The target was a DUF4440 domain-containing protein from Actinomycetes: MSDNTADTLLKELFDLEHRGWEAISSANADFYREMVTDDTVVVEHDGVGTGQDLVAEIEANDSPFVGFTLENPKLVRITDDSAVLTYRATAEVTGRDMVYRLYMTSVYARRDGAWRLLFHQQTPVSS

The starting binder was a nanobody, numbered sequentially along its chain: QVQLQESGGGLVQPGGSLRLSCAASGFTFSLDEMSWVRQAPGEGREWVSSISPDGSEIYYADSVKGRFTIARDNVKNTLYLLMDSLKSDDTAVYYCARVSPRSKGLKISWGQGTQVTVSS

This is the structural model for those sequences.
């Protein structure tokens, strides 16, 4: 009963996250322009930014991740309208042999009937 | 303010050797991937080599494999490129790059570059 609802939300938010990675790969900032809010926080290993910073970086990025695999999604429901999604990402960039491995966290909340990205953080995996 | 300053370039004959250095400041050097990237006249930038933060993973472009060696000194915050068996095709400006994986892809910070010229 509750497992069915949790599985559905996990699949919905993980699919949304996947569409975000596709948008990043094509430098499609419009997807994230719709997803971020005034209070969105993005944490990188070298700094903290806003949702608007994320959008600008996607538009200007010469080295987007293009080959990617997202796996091991986990969902922590906070409320009926908010959840934390975590997963592992493996990604590549055109013209480089390096493979980038990241643990990812995204926090979504429903606002005005639509999911919005409120928080995103990545943790690079050390080898 | 990230700062990367390359040195060690110069004019060399084919078959010769050079060692490039890159002094880094303004960030925690030991936490970031570092790369060498080169740009020949009239061409785009070409990735040459990358080294992981702790030095345990090292990658080379096929065009330089076996001839170039990347290294880092995390105590001195310095990146190196040892170039052996140089060819005329290696003539380029060589850039030191700090490479940070971010949500949107890689954020790359560049040095000013050092000229390497291989001519007979």
């Amino acid at each position: 009963m509750s497992d069915n609802t949790a599985d559905t939300l996990l699949k919905e938010l993980f699919d949304l996250e996947h569409r975000g990675w596709e948008a990043i790969s094509s430098a499609n900032a419009d997807f994230y322009r719709e997803m971020v809010t005034d209070d969105t926080v993005v944490v990188e290993h070298d700094g903290v930014g806003t949702g608007q910073d994320l959008v600008a970086e996607i538009e200007a990025n010469d080295s987007p991740f293009v080959g990617f695999t997202l796996e091991n999604p986990k969902l922590v429901r906070i409320t009926d309208d908010s959840a934390v999604l975590t997963y592992r990402a493996t990604a590549e960039v055109t013209g480089r042999d390096m493979v980038y491995r990241l643990y990812m966290t995204s926090v979504y909340a429903r606002r005005d009937g639509a999911w919005r990205l409120l928080f995103h953080q990545q943790t690079p995996v050390s080898s | 303010q990230v700062q990367l300053q390359e040195s060690g370039g110069g004019l060399v004959q084919p078959g010769g050797s050079l060692r490039l250095s890159c002094a880094a400041s303004g960030f925690t050097f030991s936490l970031d991937e570092m790369s060498w990237v080169r740009q020949a006249p009239g061409e785009g930038r070409e990735w040459v080599s990358s080294i992981s933060p702790d030095g345990s993973e090292i990658y080379y472009a096929d065009s330089v494999k076996g001839r170039f060696t990347i290294a880092r000194d995390n105590v001195k915050n310095t990146l190196y490129l040892l170039m052996d068996s140089l060819k005329s095709d290696d003539t380029a400006v060589y850039y030191c790059a700090r490479v940070s994986p971010r949500s949107k892809g890689l954020k790359i910070s560049w040095g000013q570059g050092t000229q390497v010229t291989v001519s007979s």

All structures and mutation effects described here were inferred from computational predictions rather than measured.

In the first trial, S to R at position 50 in CDR2 and R to Q at position 102 in CDR3 likely made the binder neither tighter nor looser than its parent, the starting design. Position 50 lost its hydrogen bond to target R96, and position 102 its salt bridges to target D46 and E57. The binder shifted, and new hydrogen bonds from its S103 to target E57 may have compensated. The parent was kept.

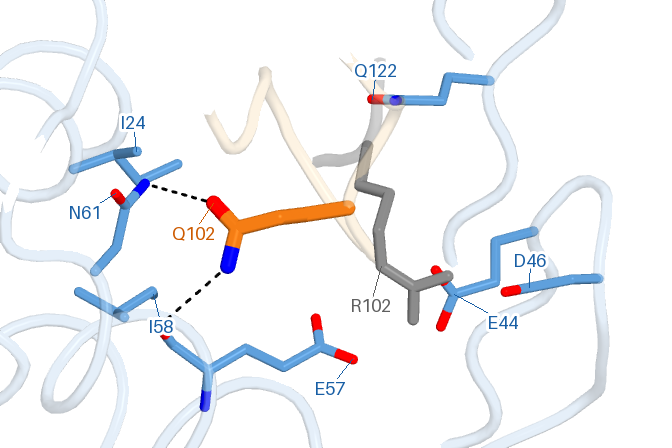
R to Q at position 102 near target E44, D46 and E57, with the old side chain gray, the new one orange and target residues blue. The close-ups each come from a single predicted structure, whose polar contacts are dashed; only those that persist from model to model count as bonds in the text.

Changing S to P at position 100 was predicted to leave the binder far less able to bind, and was discarded. The serine had only grazed target H45. The variant could not be placed reliably, so contacts offered no explanation, although proline may have distorted CDR3.

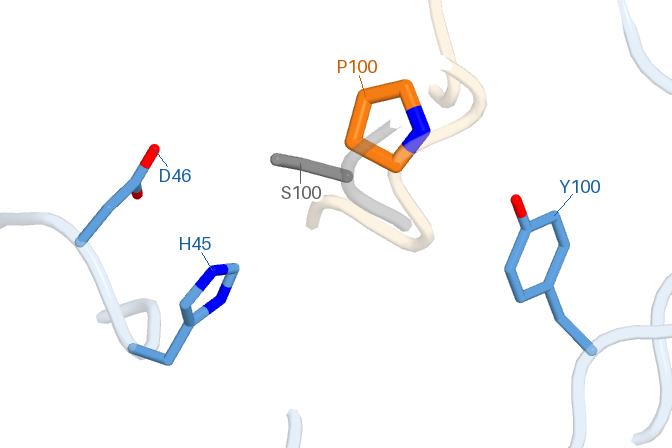
S to P at position 100, with target H45, D46 and Y100.

Between the parent and the variant with K to R at position 104, neither was modelled as the better binder. Lysine had rested against target I24, whereas arginine formed salt bridges with target E44 and E57 and contacted L54 and I58. Binder S103 lost its backbone hydrogen bond to target E44, possibly offsetting these gains. The mutation was not retained.

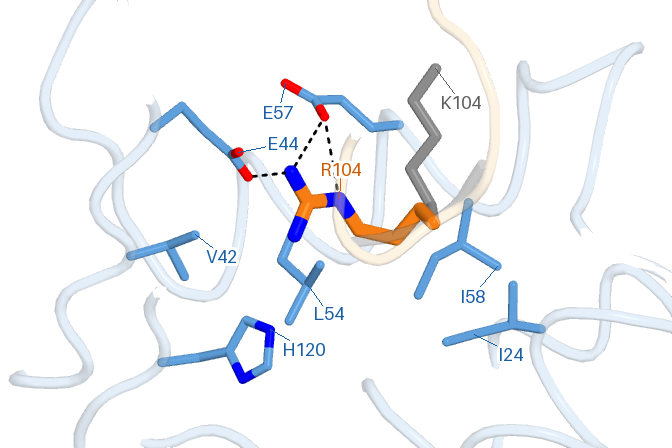
K to R at position 104, with target I24, E44 and E57.

Predicted affinity after G to R at position 105 stood about level with that of the parent, which remained in place. Where glycine had made little contact, arginine reached target I24 and paired with target E57. Binder L106, however, lost its main-chain hydrogen bond to target S63, suggesting an even trade.

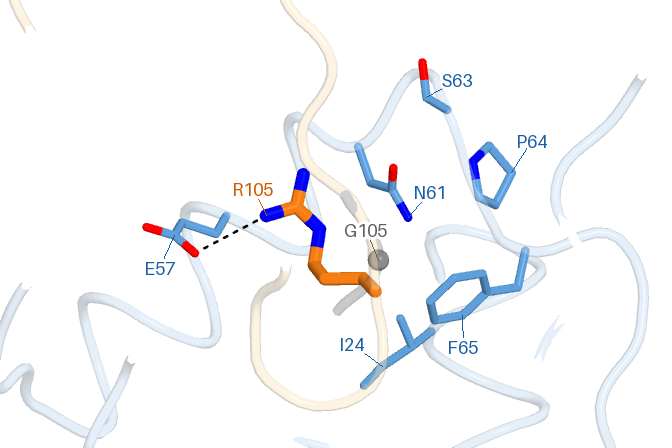
G to R at position 105, with target I24, E57 and S63.

With R to K at position 102 and K to Y at position 104, the complex was predicted to be tighter, and this variant became the parent. Binder K102 kept the salt bridge to target D46, while binder K107 took over the one to E57. Y104 spread across target I24, L54, E57, I58 and N61. An aromatic ring plausibly suited this partly hydrophobic patch, though neither mutation was tested alone.

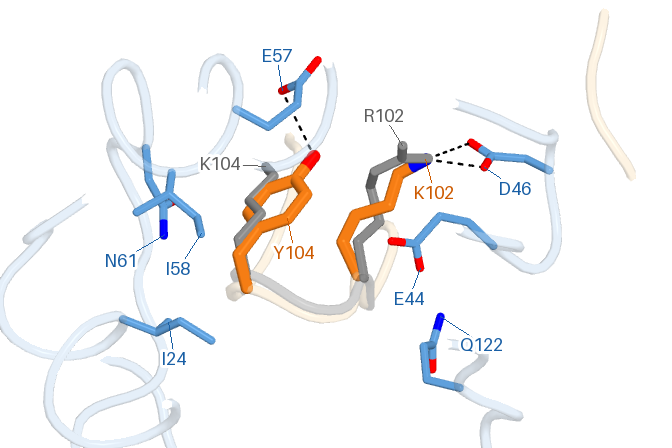
K to Y at position 104 and R to K at position 102, with target I24, D46 and I58.

Next, S to V at position 100 made the binder far tighter in the prediction, and was carried forward. Serine's hydrogen bond to target H45 gave way to nonpolar packing against the same residue, and framework W47 gained contact with target R96 and D97. The small branched side chain may have both covered H45 and steadied the loop, outweighing a lost salt bridge between binder R98 and target D46.

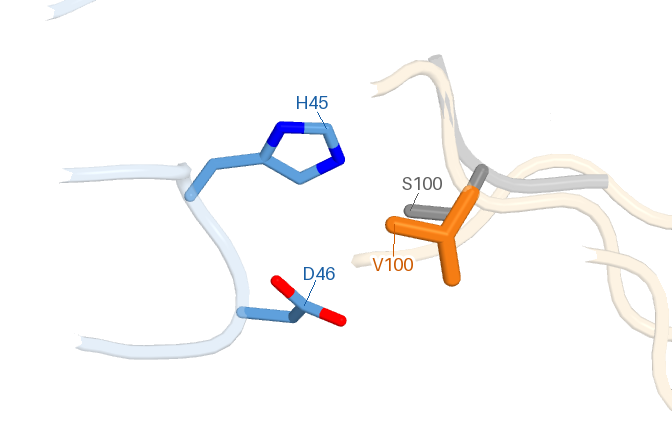
S to V at position 100, with target H45 and D46.

The combination of E to K at position 33 in CDR1 and L to Y at position 106 was computed to leave the binder far less able to bind, and was rejected. K33 replaced the salt-bridge partner of target R96 with a like charge, while Y106 lost the backbone-to-backbone bond with target S63. The binder moved, and its S35, W47 and S50 all released R96. Charge reversal, added bulk or both could have been responsible.

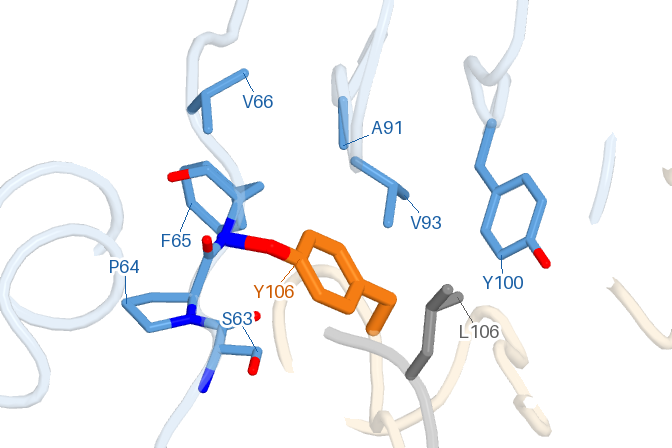
L to Y at position 106, with target S63, F65 and V93.

Of the parent and the variant with L to P at position 106, the parent was by far the better predicted binder, and was kept. Proline still touched target F65, V93 and Y100, but the main-chain hydrogen bond to target S63 disappeared, perhaps because proline lacks an amide hydrogen. Binder S35 and S50 also lost their bonds to target R96.

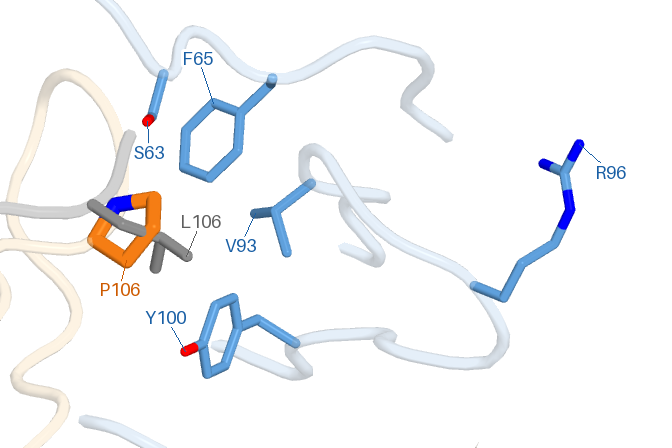
L to P at position 106, with target S63, V93 and R96.

Computed affinity after Y to W at position 59, P to V at position 101 and S to M at position 103 stood above the parent's, and all three were carried forward. W59 lay against target M98 as tyrosine had, and V101 added contact with target L102. M103 exchanged side-chain hydrogen bonds for packing against target Y32, L54 and H120. Greater hydrophobic burial probably helped, but no single mutation could be credited.

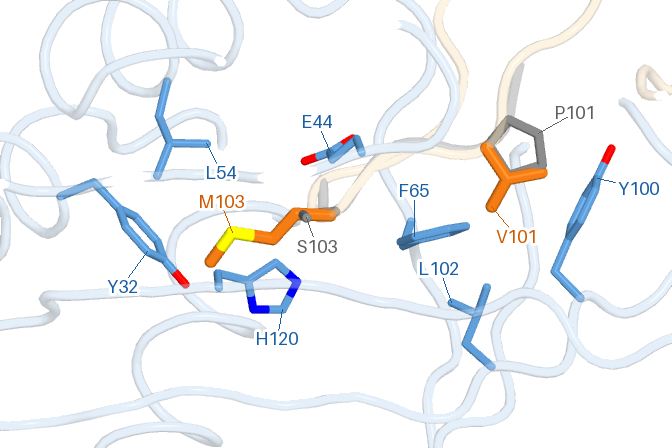
S to M at position 103 and P to V at position 101, with target Y32, L102 and H120.

The complex bearing K to R at position 102 and G to Q at position 105 was expected to be far looser, so the parent stayed. R102 lacked lysine's salt bridge to target E44, and the binder shifted. Unlike glycine, Q105 engaged target E57, I58 and N61. Since arginine had been tolerated at 105 before binder Y104 was introduced, glutamine may have competed with that tyrosine for the same surface.

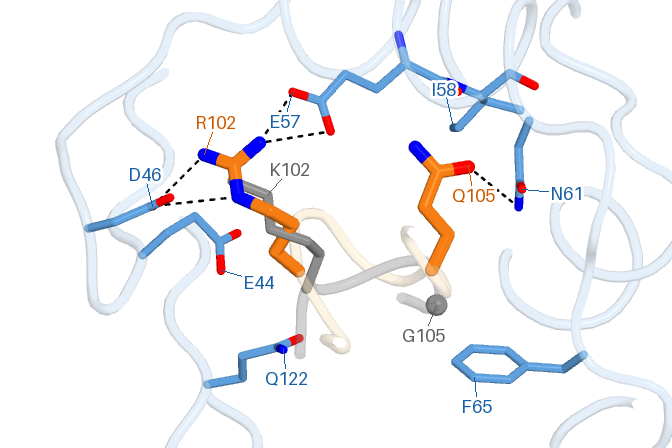
K to R at position 102 and G to Q at position 105, with target E44, E57 and N61.

Mutating K to H at both positions 102 and 107 left predicted binding neither tighter nor looser, and the parent was retained. The lysines' salt bridges to target E44, D46 and E57 vanished, although H102 still touched E44 and hydrogen-bonded to D46. These charge pairs apparently contributed little net benefit.

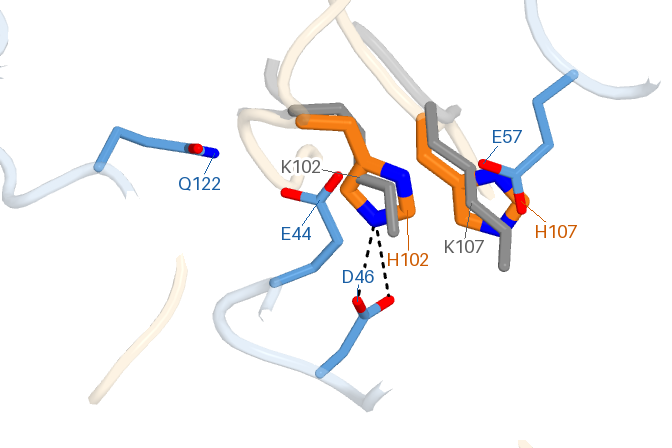
K to H at positions 102 and 107, with target E44, D46 and E57.

The variant with K to Y at position 102 and L to S at position 106 was modelled as far less able to bind, and was dropped. Y102 traded salt bridges for a hydrogen bond to target D46. S106 preserved the main-chain bond to target S63 but lost leucine's packing against R96 and Y100, and binder E33 lost its salt bridge to R96. The leucine side chain may therefore have mattered alongside its backbone.

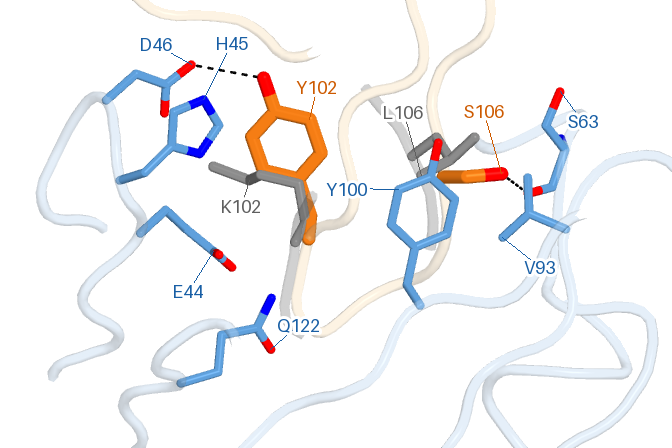
K to Y at position 102 and L to S at position 106, with target D46, S63 and Y100.

When S to G at position 50 was compared with the parent, the parent was the better predicted binder and was kept. Glycine gave up serine's hydrogen bond to target R96 and its contact with M98, and binder S35 also let go of R96. The earlier arginine variant had lost these contacts without penalty, perhaps because its shifted pose supplied others.

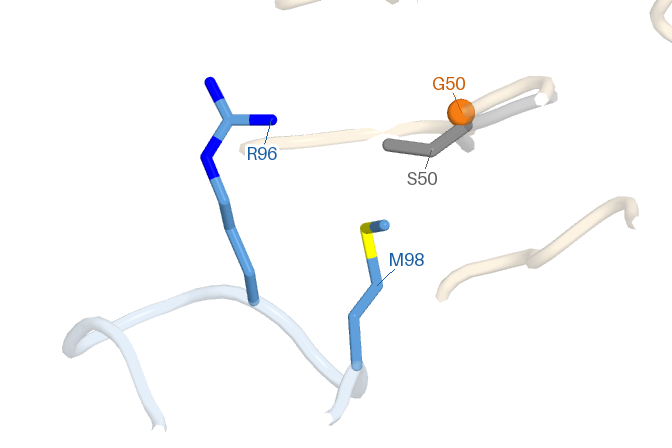
S to G at position 50, with target R96 and M98.

After E to Q at position 57 and V to H at position 101, modelled affinity fell below the parent's, and neither mutation was adopted. Binder Q57 lost a hydrogen bond to target S127. H101 kept valine's contacts with target Y100, L102 and Q122, but binder Y104 slipped off target L54. Either loss might have explained the decline.

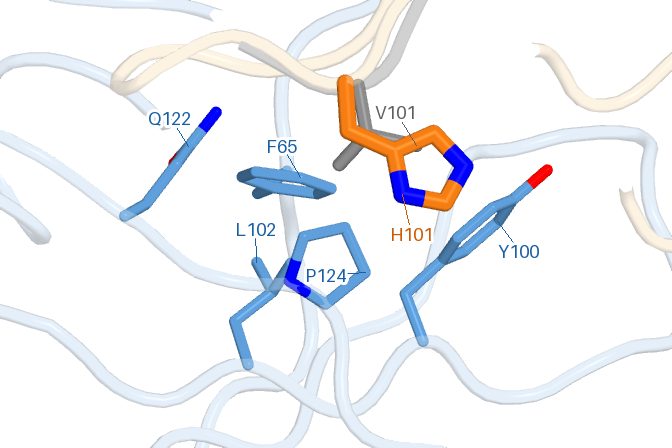
V to H at position 101, with target Y100, L102 and Q122.

With V to T at position 99, V to W at position 101 and Y to T at position 104, the complex was predicted to be far looser, and the parent stood. T99 gained a hydrogen bond to target R96, but W101 lost the backbone bond to target Q122, and T104 no longer reached target I24 or L54. Too much bulk at 101 and too little at 104 were both plausible causes.

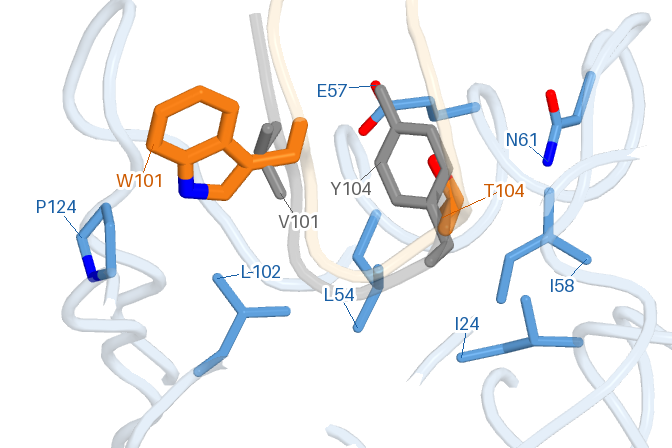
Y to T at position 104 and V to W at position 101, with target I24, L54 and L102.

Together, K to R at position 102 and M to S at position 103 made the binder neither tighter nor looser in the model, and were not kept. Position 102 lost its salt bridge to target E44, while S103 replaced methionine's packing with hydrogen bonds to target E44 and H120. This suggested that the site accepted either chemistry, and that Q105 was the likelier cause of the earlier drop involving R102.

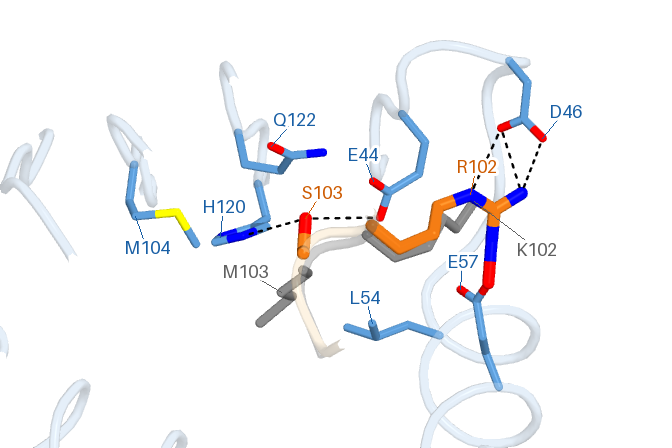
M to S at position 103 and K to R at position 102, with target E44, D46 and H120.

The best design carried W59, V100, V101, K102, M103 and Y104, and was predicted to bind far better than the start: QVQLQESGGGLVQPGGSLRLSCAASGFTFSLDEMSWVRQAPGEGREWVSSISPDGSEIWYADSVKGRFTIARDNVKNTLYLLMDSLKSDDTAVYYCARVVVKMYGLKISWGQGTQVTVSS

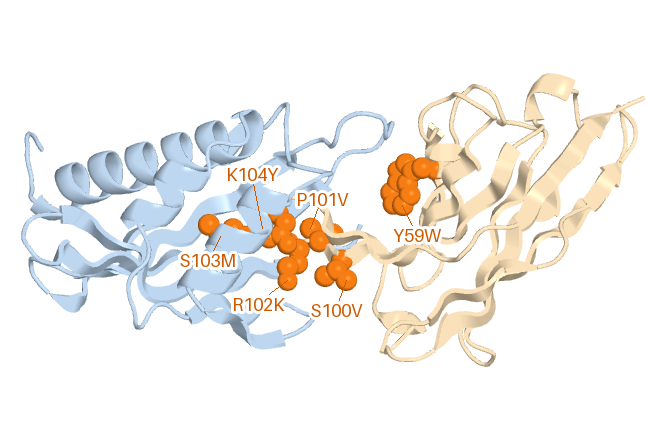
The final complex, with the target pale blue, the binder pale orange and side chains that differ from the start as orange spheres.

The predictions favored a CDR3 that combined hydrophobic packing with backbone hydrogen bonds. The clearest gain came from valine at 100, against target H45. Leucine at 106 bonded to target S63 and covered V93, R96 and Y100, and every variant replacing it fared far worse. Combined mutations supported tyrosine at 104, over target I24, L54 and I58, and a compact residue at 101, beside target Y100 and L102. Outside CDR3, the favored arrangement held target R96 with an acidic E33 and the small hydroxyl groups of S35 and S50.

Binder positions 102, 103 and 107 were more permissive, and extra salt bridges to the target's acidic patch brought no evident gain. The predictions argued against proline at 100 or 106 and glycine at 50. Less certainly, because these came with other mutations, they also disfavored a positive charge at 33, large rings at 101, a small residue at 104 and glutamine at 105 next to Y104.